Interviewer: The target is a DUF4142 domain-containing protein from Salegentibacter: MKKPVFIIVILLFWACKEKSQTEDTNGRQLDSITLNQPIETTNEEVILLPEARKHAINWLAYIAAQNEVDQLRNYNLQQTIESSSPISQVMESLSTSIPDSLSSNAVRARANVLTTKAKVLEQLSHRRQLDANAITEVAREIPEEFNNFKIQLNELFLKTLEDFEEELDEFKAERDTISIDSLPEA

The starting minibinder is: MMTPEEKRERRRYLGQYAPRIMRNALETAEDPPESMDEEAVAAEVDENLKAAGELLRQLEKELAEAAQ

Computed backbone of the complex, before any changes:
Amino acid sequence: MKKPVFIIVILLFWACKEKSQTEDTNGRQLDSITLNQPIETTNEEVILLPEARKHAINWLAYIAAQNEVDQLRNYNLQQTIESSSPISQVMESLSTSIPDSLSSNAVRARANVLTTKAKVLEQLSHRRQLDANAITEVAREIPEEFNNFKIQLNELFLKTLEDFEEELDEFKAERDTISIDSLPEA
Amino acid sequence: MMTPEEKRERRRYLGQYAPRIMRNALETAEDPPESMDEEAVAAEVDENLKAAGELLRQLEKELAEAAQ
Repeated sequence: MKKPVFIIVILLFWACKEKSQTEDTNGRQLDSITLNQPIETTNEEVILLPEARKHAINWLAYIAAQNEVDQLRNYNLQQTIESSSPISQVMESLSTSIPDSLSSNAVRARANVLTTKAKVLEQLSHRRQLDANAITEVAREIPEEFNNFKIQLNELFLKTLEDFEEELDEFKAERDTISIDSLPEA
Repeated sequence: MMTPEEKRERRRYLGQYAPRIMRNALETAEDPPESMDEEAVAAEVDENLKAAGELLRQLEKELAEAAQ
């Protein structure tokens, strides 16, 4: 007499195992089509006006952060994932190295938000299960928050309408002399 | 002195700038960074709202003077 009960018990045990089993590596693999999708960040860029730029020109972490954001604008999903740790390190260096002349509550707040978003990008990019939509969404936010950060740098030197007039006149003169791109978009 | 076109450009720039300062303040108030205590959050909000408000007050004065 053969006991099919033993087979049934084994199948129930495996089903229970399968149901409770954690799929350790399944979510880390994204197909090549998804990995090759561009993240499509904003093309809007806030430009540092002359007075703010004078204080940032020798700030190595700022130069590095601007370069990372410029590269991120051209990344696909795979490049974003691979760059997530460098991006996080640069943004943390930015937030911890703000020159005294640029240090305000508002500048620190934007730098900390930017660093937080970069750390979230790094965490999502190193999870066992990669969520392409979540990674893409936070990656798109980083250039936007860098723009918000630059707004606060400019604000330090734009307290009056006369300050705006002087900075815009100086920016136009620099553009005409150096042949840089057009003025910031309105 | 500024031309009428230059004044329009400045107003356009300010119109983008002041709302973004206000938005930064509101975002910090709603979701403060972990490194900021309540005093720092309140100071950032107060500074940004005052900065944007002062710029708008100066713009109102300029427009009133131009209407004379």

Designer: All structures and binding changes here come from computed predictions of each variant's interface, not from measurements.

Interviewer: What does N24W/N48T do to the binder?

Designer: It is expected to make a weaker binder. In the starting design, N24 on helix 1 hydrogen-bonds with target R110 and N148, and N48 on helix 2 with target Q152. The variant cannot be placed reliably. A bulky tryptophan and a shorter threonine may disturb this polar network, but their effects can't be separated.

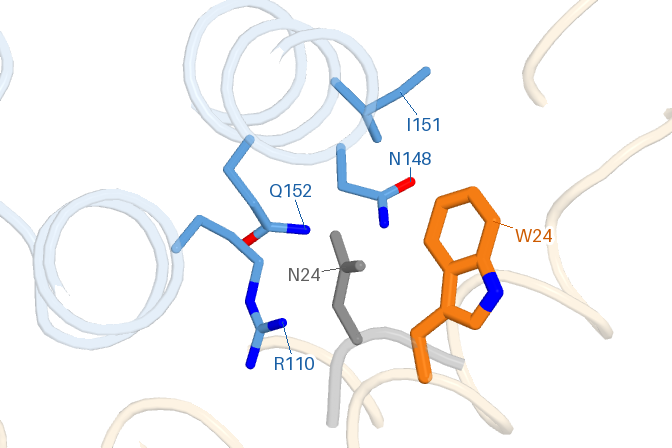
N24W is overlaid on the earlier pose, with the old side chain gray, the new one orange, and target R110, N148 and Q152 blue. In every panel, a dashed line is a polar contact in that particular model; the text counts only contacts that most of the models share.

Interviewer: What about E47H/A51R, both on helix 2?

Designer: That variant is expected to be a stronger binder and becomes the current lead. Binder position 47 trades a hydrogen bond to target N105 for a glancing contact with target E155. Binder A51 already rests against E155, and arginine adds a salt bridge. Either substitution could account for the gain.

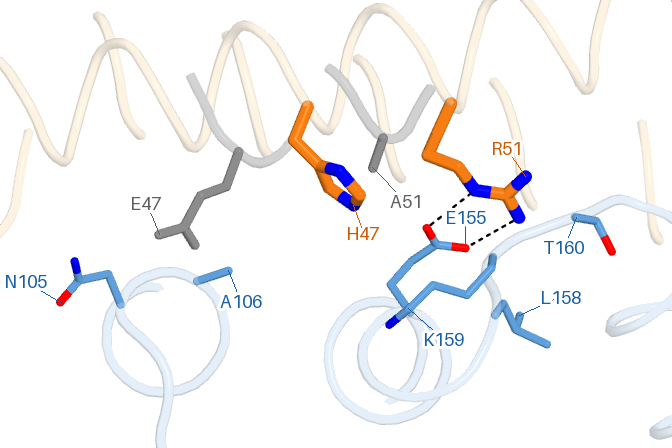
E47H/A51R is shown with target N105 and E155.

Interviewer: With those kept, how does R20Y on helix 1 fare?

Designer: A weaker binder is expected. Binder R20 forms salt bridges with target E44 and E144 and a hydrogen bond to N148. Tyrosine still lies against target I151 and hydrogen-bonds to N147, but the pose shifts and both salt bridges go. This acidic patch probably prefers a positive charge.

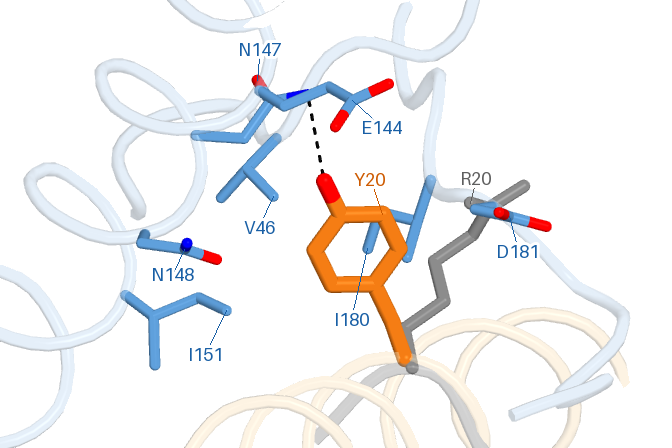
R20Y is shown near target V46, E144, N147 and I151, with the old binder laid onto the new pose.

Interviewer: And R10Q/E44K, one on each helix?

Designer: The pair is expected to be a weaker binder than the current lead. There, binder R10 forms a salt bridge with target E165, and binder E44 touches target A106. Glutamine removes one charge and lysine reverses the other, but with no dependable pose, I can't say which matters.

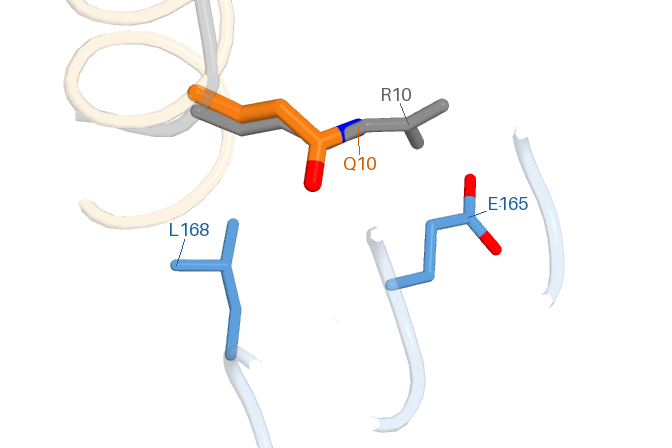
R10Q is overlaid on the earlier pose beside target E165 and L168.

Interviewer: What happens with P33M/A40Q?

Designer: The prediction is a far weaker binder. P33, in the binder's connecting loop, sits against target A109, while A40 on helix 2 only grazes target N105. The variant's placement is uncertain, and such modest contacts don't explain so large a drop. Losing proline's rigidity may contribute.

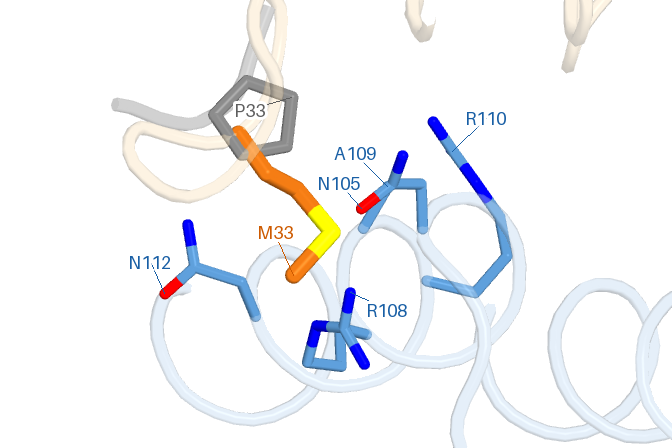
P33M is overlaid on the earlier pose near target N105, A109 and N112.

Interviewer: How about I21L/R51N?

Designer: It is expected to be a weaker binder. In the current lead, I21 on helix 1 lies against target I151 and E155, and binder R51 pairs with the charge of E155. Neutral asparagine can't make that salt bridge, though the variant has no trustworthy pose and neither substitution can be blamed from this result alone.

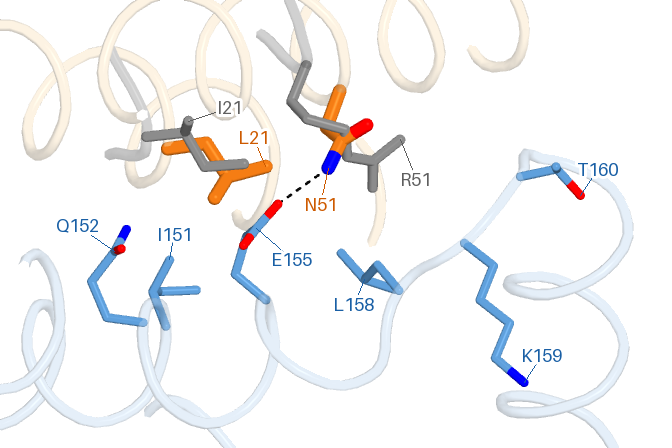
I21L/R51N is shown with target I151, Q152 and E155.

Interviewer: What does Y17K do on helix 1?

Designer: A much weaker binder is expected. Binder Y17 nestles among target V46, I151 and F164 and hydrogen-bonds to N154. No clear binding arrangement emerges with lysine, plausibly because a flexible, charged chain is a poor replacement for a ring in these largely hydrophobic surroundings.

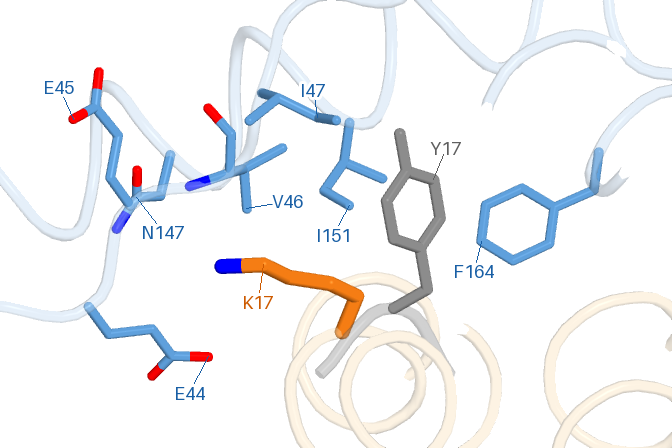
Y17K is overlaid on the earlier pose among target V46, I151 and F164.

Interviewer: And E27D/R51A?

Designer: This one is expected to be a stronger binder, so the current lead now carries E27D/E47H. On helix 1, binder E27 forms a salt bridge with target R110 but sits near the like charge of E145. The shorter aspartate only brushes R110 and may ease that repulsion. Binder position 51 returns to alanine and loses its salt bridge to target E155, while binder H47 gains a hydrogen bond there. Neither substitution earns the credit alone, but the arginine appears dispensable here.

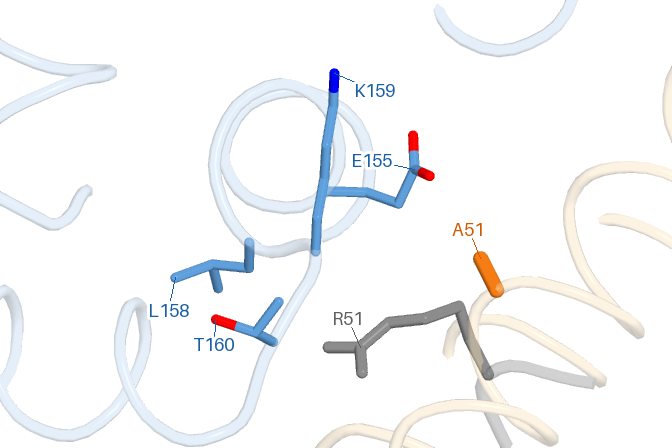
R51A is shown with target E155 and L158.

Interviewer: How does R20Y do in this background?

Designer: Here it is expected to be a far weaker binder. In the current lead, R20 keeps a salt bridge to target E44 and contact with I151, whereas the tyrosine variant has no reliable placement. Losses in both backgrounds suggest that a ring can't stand in for the charge.

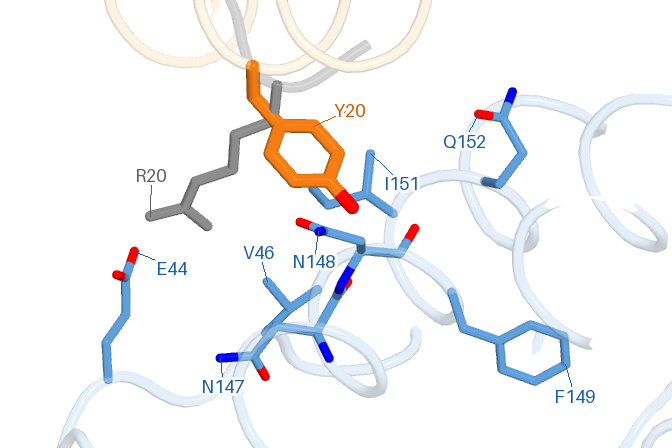
R20Y is overlaid on the earlier pose near target E44, N148 and I151.

Interviewer: What about Y17L/N24E?

Designer: Predicted binding is much weaker. Binder Y17 contacts target I151, L158 and F164 and hydrogen-bonds to the E155 backbone. Binder N24 hydrogen-bonds with target R110, N148 and Q152. The new contacts are uncertain, but leucine lacks the ring and hydroxyl, and glutamate's side chain can't donate hydrogen bonds. Either could be costly.

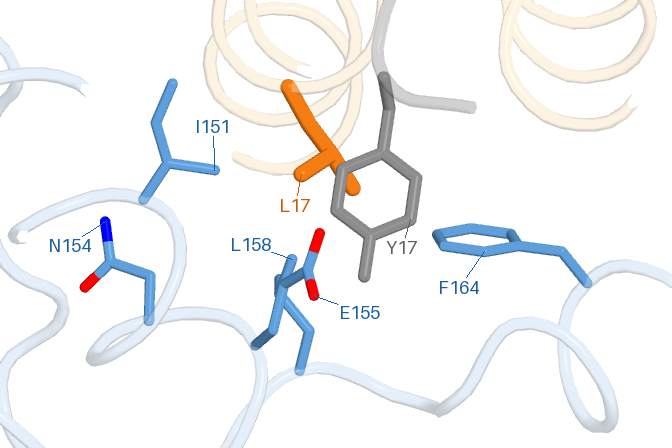
Y17L is shown with target I151, E155, L158 and F164.

Interviewer: And E44M on the binder's helix 2?

Designer: It is expected to be a far weaker binder. Binder E44 simply rests against target A106, and the methionine variant can't be positioned with confidence. That contact doesn't explain the loss, although the result suggests the glutamate's charge or polarity matters.

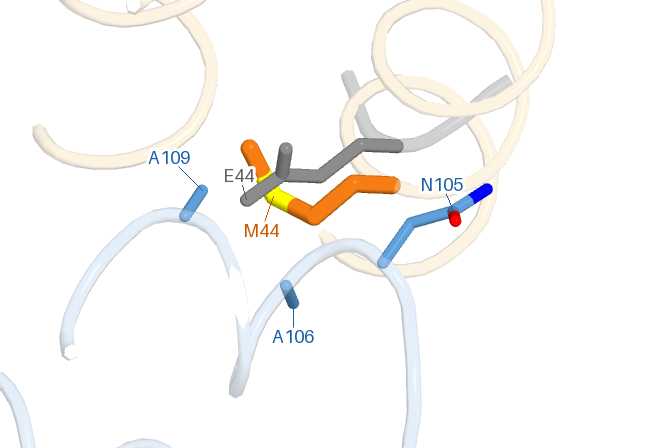
Binder E44M is overlaid on the earlier pose beside target N105, A106 and A109.

Interviewer: What does I21L do by itself?

Designer: A far stronger binder is expected, and I21L joins the current lead. Leucine touches the same target residues as isoleucine, I151 and E155, but the pose shifts. Binder Y13 gains packing and a backbone hydrogen bond at target I47, and binder Q16 reaches target E44, while some contacts go, including binder Y17 with target L158. Leucine branches farther from the backbone, which may let helix 1 seat better. The earlier loss with I21L/R51N may therefore reflect R51N or the different background.

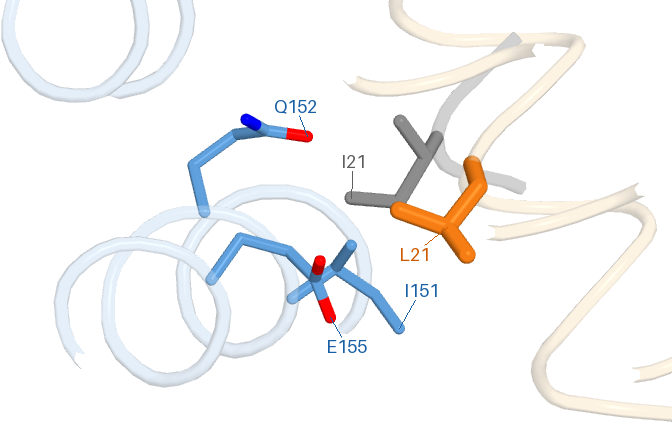
I21L is shown with target I151, Q152 and E155.

Interviewer: How does Q16L/N24D compare?

Designer: It is expected to be a much weaker binder. In the current lead, Q16 touches target E44, and binder N24 hydrogen-bonds to target Q152 and the N148 backbone. The variant's pose is unresolved. Leucine would put a hydrophobic group beside an acid, and aspartate would swap a hydrogen-bond donor for a charge, so both are suspects.

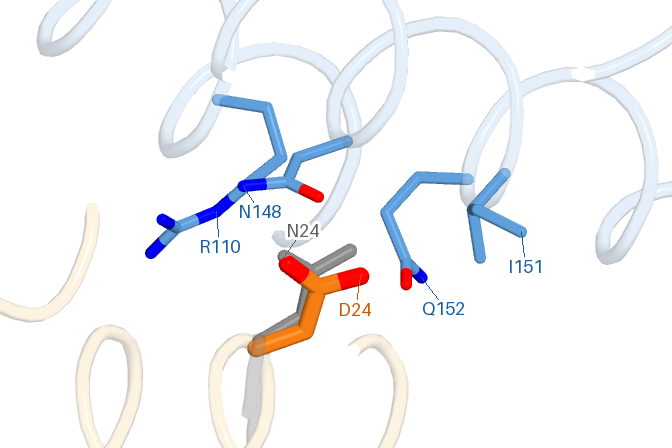
N24D is overlaid on the earlier pose near target R110, N148 and Q152.

Interviewer: And R20S/T28D, both on helix 1?

Designer: The expectation is a far weaker binder. Serine keeps contact with target I151 but loses arginine's salt bridges to target E44 and E144 and its hydrogen bond to N148. At binder position 28, a hydrogen bond to target R110 becomes a salt bridge, while binder N24 loses its bond to target Q152. Losing arginine is a plausible cause given R20Y, though T28D may contribute.

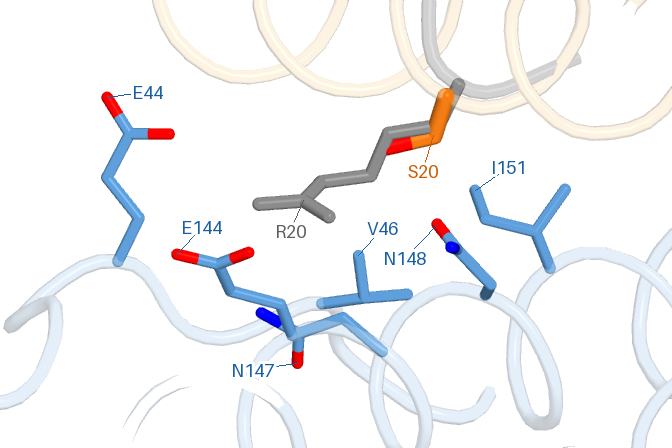
R20S is shown with target E44, E144, N148 and I151.

Interviewer: What happens with R10N?

Designer: That variant is expected to be a much weaker binder. Binder R10's salt bridge with target E165 gives way to a hydrogen bond from asparagine to target K172. The pose shifts, and binder Y13, Y17 and N24 lose hydrogen bonds to target I47, N154 and Q152, respectively. Arginine's reach and charge probably help hold helix 1 in place.

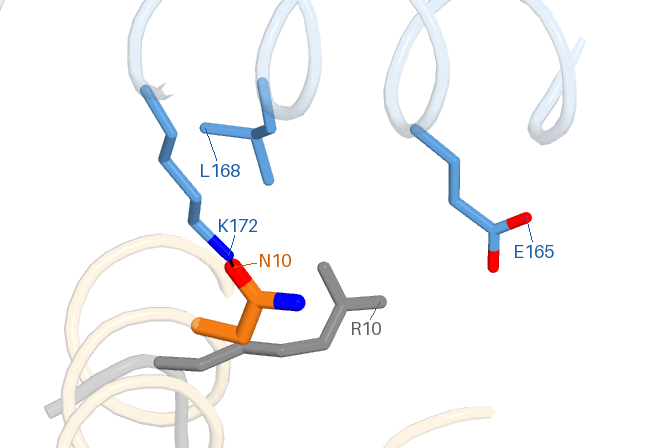
R10N is shown with target E165, L168 and K172.

Interviewer: Which design ranks best overall?

Designer: The one carrying I21L/E27D/E47H, which has a confidently modelled interface and is expected to be a far stronger binder than the start: MMTPEEKRERRRYLGQYAPRLMRNALDTAEDPPESMDEEAVAAEVDHNLKAAGELLRQLEKELAEAAQ

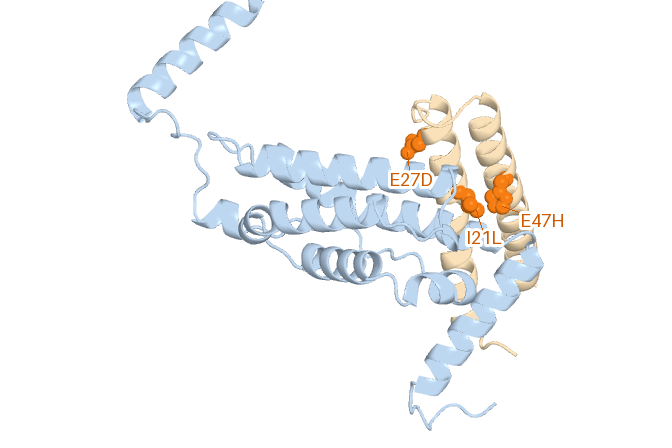
The final complex is shown with the target pale blue, the binder pale orange, and the I21L/E27D/E47H side chains as orange spheres.

Interviewer: What does this target want from a binder?

Designer: The predictions favor a helix with a hydrophobic middle and charged anchors on either side. Binder Y13, L14, Y17 and L21 cover the target surface around V46, I47, I151 and F164, with tyrosine preferred at 17 and leucine over isoleucine at 21. Long, positive side chains suit binder positions 10 and 20, where arginines meet target E165 and the E44 and E144 pair.

Around that core, they favor polar partners. The binder's neutral N24 bonds to target N148 and Q152, its D27 and T28 engage target R110, and its H47 bonds to target E155, although these positions change only in paired substitutions. They disfavor neutral replacements for either arginine, lysine at binder position 17, and replacing binder E44. Variants with a bulky or acidic residue at binder position 24, or without the loop proline, also rank lower, though their accompanying substitutions may share the blame.